User: How does a nanobody grip a site made of greasy helix faces, a few positive charges and a short strand with polar backbone groups? The target is fatty acyl-CoA reductase from Zophobas morio, possibly just one domain of it.

Target: MSNNSQIVNFFKNQTIFLTGGTGLIGKLLVEKLLRTSFDVKKIYILVRAKHGKNCQQRFDHFFNNSCFEKINQENKSKVSFISGDCRKPDLGLKSEDVDILKTETTCIIHAAANVNFR

Starting nanobody: QVQLVESGGGLVQAGGSLRLSCAASGYTPGILVVGWFRQAPGKEREGVAAMILSDGSTLYADSVKGRFTISRDKGKNTVYLQMDSLKPEDTATYYCAALHGRAASTFPPQWGQGTQVTVSS

Predicted starting complex, target first:
Amino acid sequence: MSNNSQIVNFFKNQTIFLTGGTGLIGKLLVEKLLRTSFDVKKIYILVRAKHGKNCQQRFDHFFNNSCFEKINQENKSKVSFISGDCRKPDLGLKSEDVDILKTETTCIIHAAANVNFR
Amino acid sequence: QVQLVESGGGLVQAGGSLRLSCAASGYTPGILVVGWFRQAPGKEREGVAAMILSDGSTLYADSVKGRFTISRDKGKNTVYLQMDSLKPEDTATYYCAALHGRAASTFPPQWGQGTQVTVSS
Repeated sequence: MSNNSQIVNFFKNQTIFLTGGTGLIGKLLVEKLLRTSFDVKKIYILVRAKHGKNCQQRFDHFFNNSCFEKINQENKSKVSFISGDCRKPDLGLKSEDVDILKTETTCIIHAAANVNFR
Repeated sequence: QVQLVESGGGLVQAGGSLRLSCAASGYTPGILVVGWFRQAPGKEREGVAAMILSDGSTLYADSVKGRFTISRDKGKNTVYLQMDSLKPEDTATYYCAALHGRAASTFPPQWGQGTQVTVSS
């Protein structure tokens, strides 16, 4: 049995909140989760707010990387963005986003180099 | 608990090569991803290379593609960064980091203490 089975089983049916999802570790992890047909439910990625960009523009920019070339659109739709800043102690989250994450999230992954949890 | 120790840094002339090692000890079967990061004075820490340990999938920063190679030695729980065609711009403290999957709720990355790489012109 490969180590793929352990990763798949660990993330099965999880709703994941991911900081650092746009960094190298984060992108690689997201690609693996989406490519291998995991039963992952949802991935919320913390992204810094960008003036003038709507959710579709953020989605398209994130997936405009060759590392995602094998991921179909259905699996990409499992990704949603939440505005914040991993350099801030409270991650800069709006209260309504905190409520969503508390209600839905079953797994929190910090893949950012700059997360304030030390 | 996972502990990471980097080694292999040093002084090298431009065009030269170095091989960095990241030795992991503790609960290593739970490590999902290992990454190499670097930080030059006055700059933010940046990702250089990353690998998913289970299948060997990799991703590289554009600035190092074709020059750096991340690899692993399963028998020794060691991840390497082979750095070829080094440039003065590669001068930095290099850190390895591991993303561990032990707990379902929170996975802070584990960091090493870093190893210095200095590339002279």

Model: It has to cover nonpolar surface while giving buried polar groups a partner. At the start, binder Leu32 lies against target Ile7 and Phe11, and binder Val33 and Phe37 meet target Ile25. In CDR2, Ile52 rests on target Leu28 and Lys32, while Asp55 forms salt bridges with target Lys32 and Arg35. In CDR3, Ser105 shares a backbone hydrogen bond with target Ile108.

Numbering is sequential along each chain, with no antibody scheme. All structures and outcomes here come from computation, and none is measured.

User: What does Leu59Met do in the binder's CDR2?

Model: It is predicted to be harmless but no improvement, so leucine stays. Both side chains lie against target Leu24, Lys27, Leu28 and Cys67. Methionine is similarly sized and nonpolar, which probably lets it do the same job.

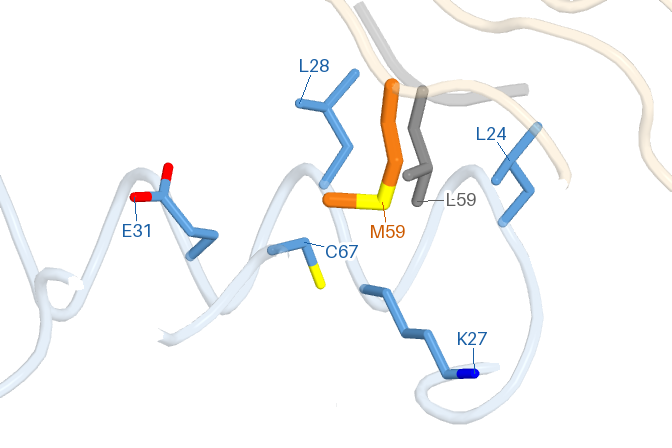
Leu59Met beside target Leu24, Lys27, Leu28 and Cys67, with the old side chain gray, the new one orange and target residues blue. Dashes in these pictures mark polar contacts in a single prediction; only those that persist from model to model count as bonds in the text.

User: What about Ser54Gly/Ala104Leu/Pro109Glu?

Model: This variant ranks lower and is dropped. In CDR2, Gly54 gives up serine's contact with target Asn3. In CDR3, Leu104 leans on target Ile108, which alanine only grazed, while Glu109 loses proline's light contact with target His110 and Ala112. Binder Ala50 and Trp111 also lose contacts, and no single mutation can be blamed.

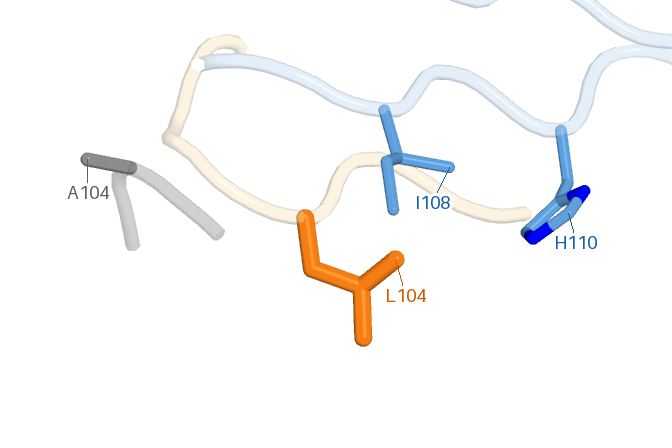
Ala104Leu near target Ile108 and His110, with the old binder laid onto the new pose.

User: And Gly30Ser/Gly101Arg/Phe107Tyr?

Model: The trio is predicted to bind better and becomes the working design. In CDR3, Arg101 lies against target Phe10, which glycine hardly reached, and arginine's long, flat-ended side chain can suit an aromatic ring. Position 30 in CDR1 stays clear of the target, and position 107 still just brushes target His110. Binder Ser105 gains a hydrogen bond to the backbone of target Ile108, and binder Thr106 now meets target Ile109. The credit belongs to the set.

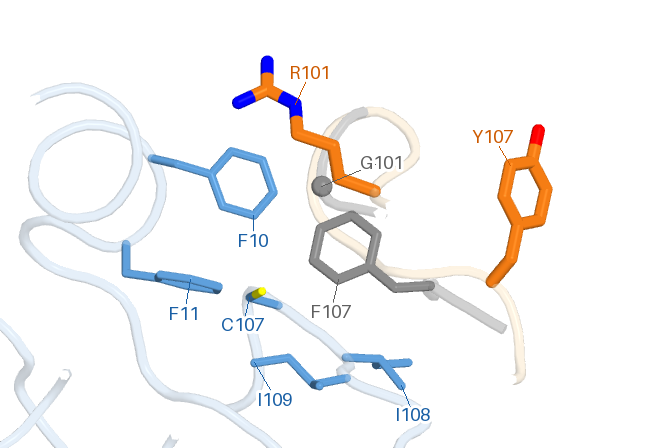
Phe107Tyr and Gly101Arg with target Phe10, Phe11, Cys107, Ile108 and Ile109.

User: How does Leu59Tyr fare?

Model: It is expected to hurt badly, so Leu59 remains. Tyrosine keeps leucine's neighbors and adds a hydrogen bond to target Asn65, but binder Ser105 loses its new bond to target Ile108. The contacts alone hardly explain so large a drop. A rigid ring may fit poorly where leucine and methionine settle easily.

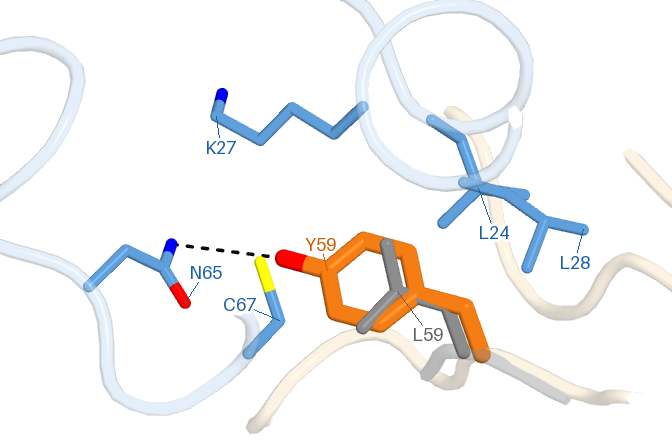
Leu59Tyr among target Leu24, Lys27, Leu28, Asn65 and Cys67.

User: What happens with Ala50Trp/Leu59Trp/Tyr107Phe?

Model: It ranks far lower and is set aside. The complex cannot be placed reliably, so its contacts are unknown. Binder Ala50 and Leu59 both touch target Leu24 in the working design, and two tryptophans might crowd that spot, though neither is isolated here.

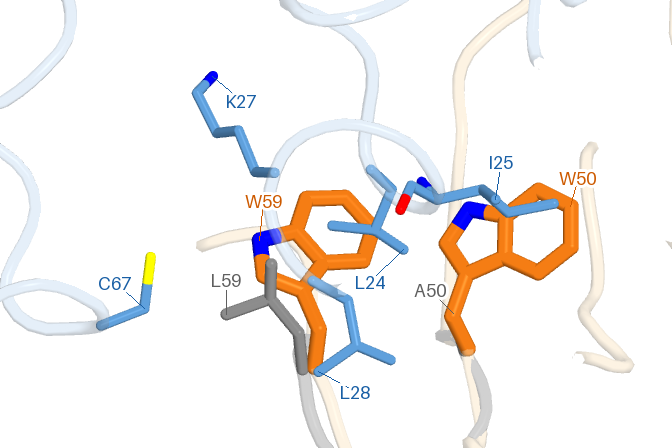
Leu59Trp and Ala50Trp near target Leu24, Ile25 and Leu28, with the variant laid onto the earlier design's pose.

User: And Leu59Tyr/Ser105Arg/Tyr107Phe?

Model: Predicted binding is much worse, again without a trustworthy arrangement, and the working design stands. Leu59Tyr is very harmful alone and could account for this, so we learn little about the two CDR3 mutations.

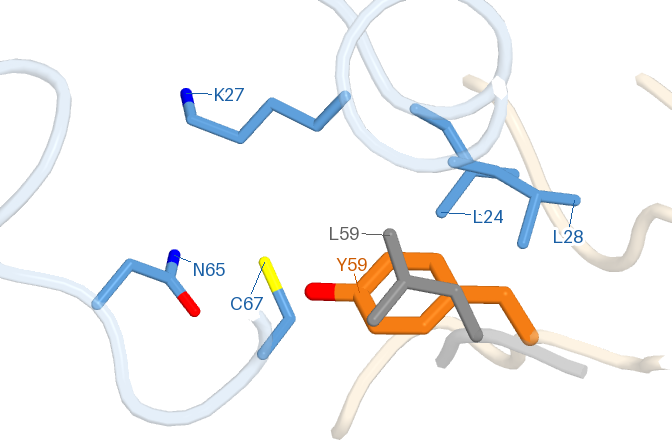
Leu59Tyr with target Leu24, Lys27, Leu28, Asn65 and Cys67.

User: What comes of Asp55Asn/Arg101Lys/Pro109Tyr?

Model: The combination is expected to hurt and is not kept. Neutral Asn55 cannot maintain the salt bridge with target Lys32, and Lys101 only skims target Phe10. Tyr109 extends proline's contact with target Ala111 to Ile25 and Ala112, and hydrogen-bonds to the Ala111 backbone. The losses may outweigh that gain, but the effects cannot be separated.

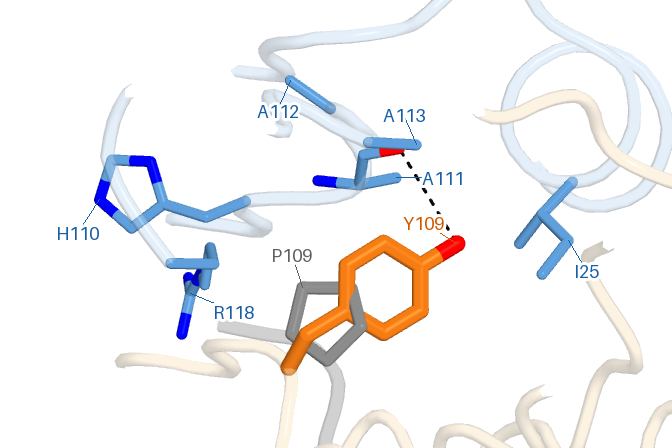
Pro109Tyr near target Ile25, His110, Ala111, Ala112 and Ala113.

User: What about Pro109Leu?

Model: It ranks higher and joins the working design. Leucine keeps proline's contact with target Ala111 and reaches target Ile25, a natural partner for an aliphatic side chain. Binder Leu32, Ala50 and Ile52 also pick up target Phe10, Ile25 and Ile7, respectively, suggesting a snugger fit overall.

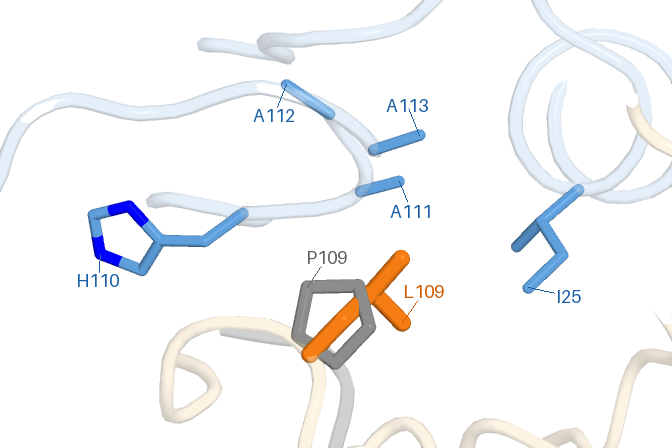
Pro109Leu beside target Ile25, His110, Ala111, Ala112 and Ala113.

User: What does Ala104Leu do by itself?

Model: It is predicted to be harmful, so alanine stays. Alanine sits lightly against target Phe10, Thr106, Cys107 and Ile108, whereas leucine only grazes Ile108. The extra bulk earns no firm contact and may disturb how CDR3 lies along the strand.

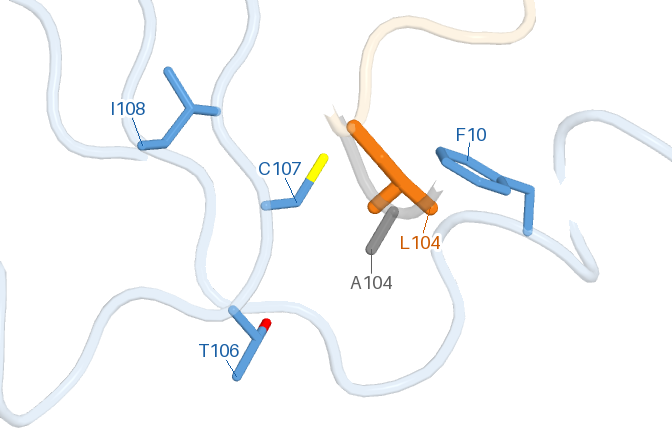
Ala104Leu near target Phe10, Thr106, Cys107 and Ile108.

User: And Ser54His/Asp55Tyr/Ser105Ile?

Model: This variant is predicted to bind far worse and is discarded. His54 loses the hydrogen bond that serine now makes to target Ser5. Tyr55 touches target Asn4, Lys32 and Phe38 but forfeits the salt bridge, and Ile105 loses serine's hold on target Ile108. Trading these polar links for bulk plausibly explains the drop, though each mutation's share is unknown.

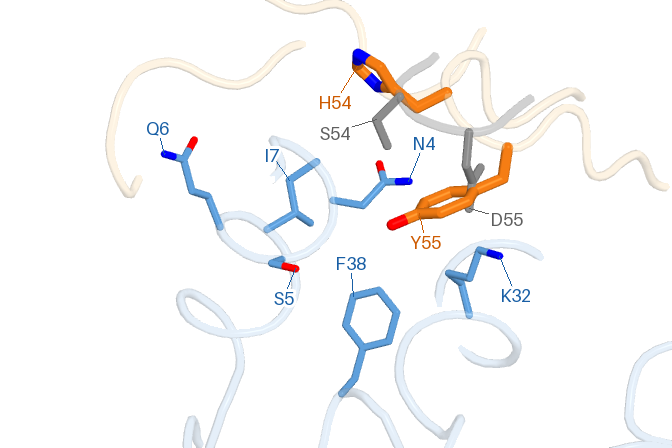
Asp55Tyr and Ser54His near target Asn4, Ser5, Lys32 and Phe38.

User: How does Ser105Arg do alone?

Model: It ranks about level, and serine is retained. Arginine still rests on target Ile108 but lacks serine's hydrogen bond to that residue's backbone. Binder Ala104 forms a backbone bond to Ile108 instead, which may compensate, although binder Thr106 loses one to target His110.

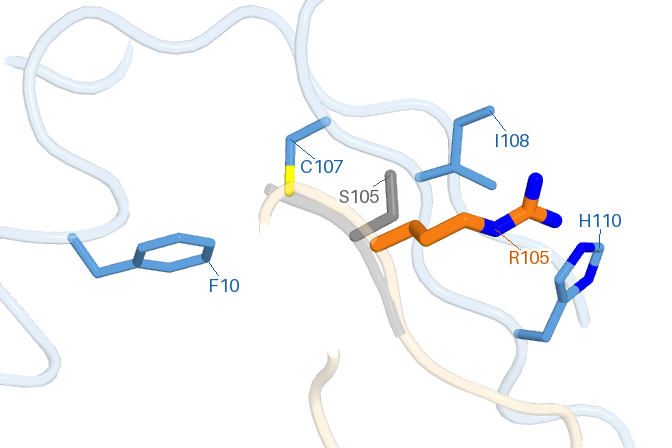
Ser105Arg with target Phe10, Cys107, Ile108 and His110.

User: What about the binder's Thr106Gly?

Model: That is expected to hurt, so threonine remains. It lies against target Ile109 and hydrogen-bonds with target Ile108 and His110, while glycine scarcely meets the strand. Even the backbone bonds go, perhaps because β-branched threonine favors an extended chain and glycine leaves it floppy.

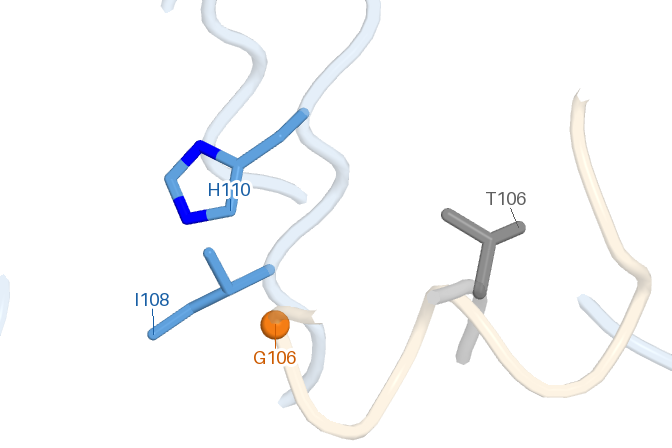
Thr106Gly near target Ile108 and His110, with the old binder laid onto the new pose.

User: And Leu109Thr?

Model: It ranks much lower and is not carried forward. Threonine loses leucine's contacts with target Ile25 and Ala111, and the nanobody settles in a different position. A polar hydroxyl probably suits this nonpolar patch poorly.

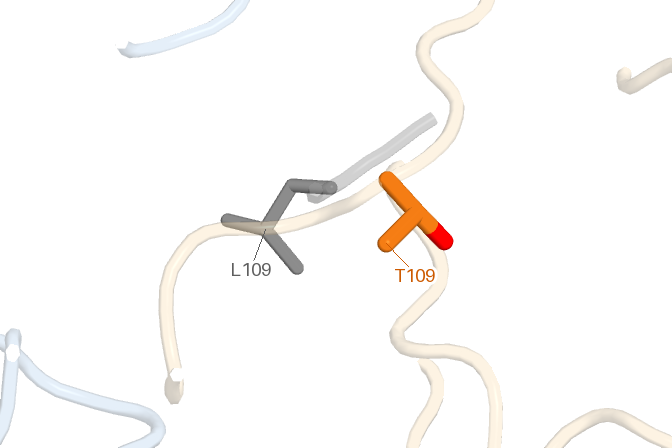
Leu109Thr, with the old binder laid onto the new pose and no target residue close enough to draw.

User: What does Leu109Val do?

Model: It is predicted to be harmless, with no gain, so leucine stays. Valine no longer reaches target Ile25, but it keeps Ala111 and makes a backbone hydrogen bond with target His110, while binder Leu99 picks up Ile25. Valine and threonine have nearly the same shape, which suggests that threonine's problem is polarity more than size.

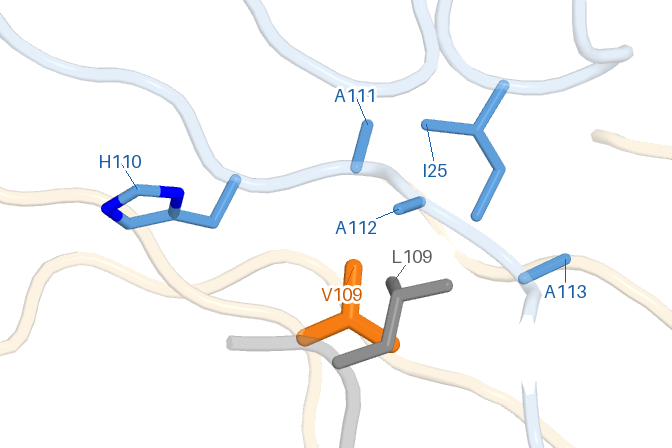
Leu109Val beside target Ile25, His110, Ala111, Ala112 and Ala113.

User: How about Ile52Leu/Leu109Arg?

Model: The pair is predicted to be very harmful and is dropped. Leu52 keeps target Leu28 and Lys32 but loses Ile7. Arg109 leaves target Ile25 and Ala111 to graze Ala113 and Asn114, and the nanobody moves. A charge at that nonpolar patch is a plausible cause, though Ile52Leu may contribute.

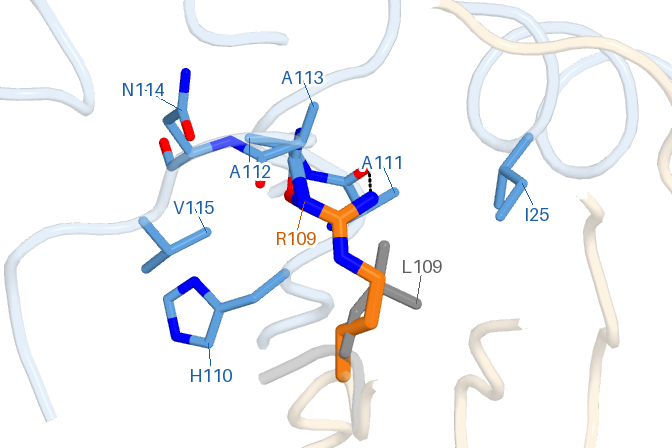
Leu109Arg near target Ile25, Ala111, Ala113 and Asn114.

User: And Tyr107Phe/Pro108Glu?

Model: It is predicted to bind better and becomes the working design. Where tyrosine only brushed target His110, binder Phe107 nestles among target Phe10, Phe11, Cys107 and Ile109 and forms backbone hydrogen bonds with target Ile108 and His110. Binder Glu108 touches His110 more lightly than proline did.

A ring without a hydroxyl is easier to bury, and removing proline may free the loop to pair with the strand. The starting design also has Phe107 without these contacts, so phenylalanine alone is evidently not enough.

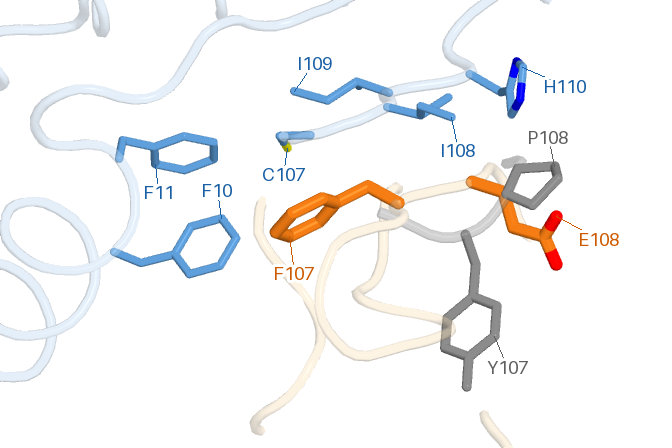
Tyr107Phe and Pro108Glu with target Phe10, Phe11, Cys107, Ile108, Ile109 and His110, with the old binder laid onto the new pose.

User: Which design comes out best overall?

Model: That one, which ranks far higher than the start and has a confidently predicted interface. It carries Gly30Ser/Gly101Arg/Pro108Glu/Pro109Leu, with position 107 back at phenylalanine.

Final nanobody: QVQLVESGGGLVQAGGSLRLSCAASGYTPSILVVGWFRQAPGKEREGVAAMILSDGSTLYADSVKGRFTISRDKGKNTVYLQMDSLKPEDTATYYCAALHRRAASTFELQWGQGTQVTVSS

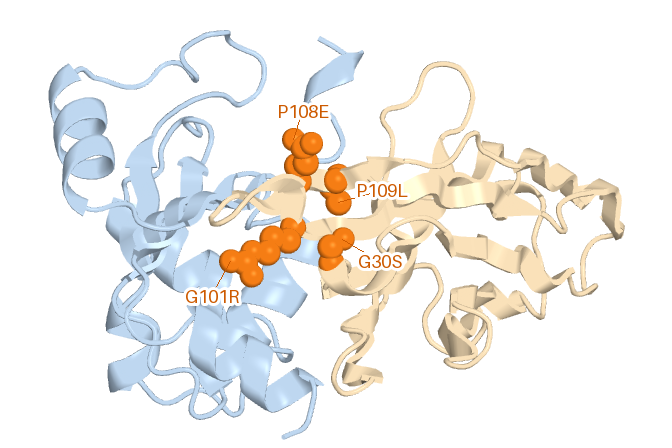
The whole final complex, with the target pale blue, the binder pale orange and the side chains that differ from the start as orange spheres.

User: What does this target want from a binder?

Model: The predictions favor a CDR3 that pairs with the target backbone at Ile108 and His110 while covering the nonpolar surface nearby. In the binder, that means Phe107 against target Phe10 and Phe11, with Glu108 beside it, and leucine or valine at 109 over target Ala111. They also favor a small Ala104 and keeping Thr106. Arg101 covers target Phe10, though its benefit is never isolated.

Along the helices, the favored design uses nonpolar binder residues at 32, 33, 37, 50 and 52, leucine or methionine at 59, and Asp55 opposite target Lys32. The predictions argue against aromatic rings at 59, leucine at 104, glycine at 106 and threonine at 109. From combined mutations only, they also caution against a charge at 109 or losing the acid at 55.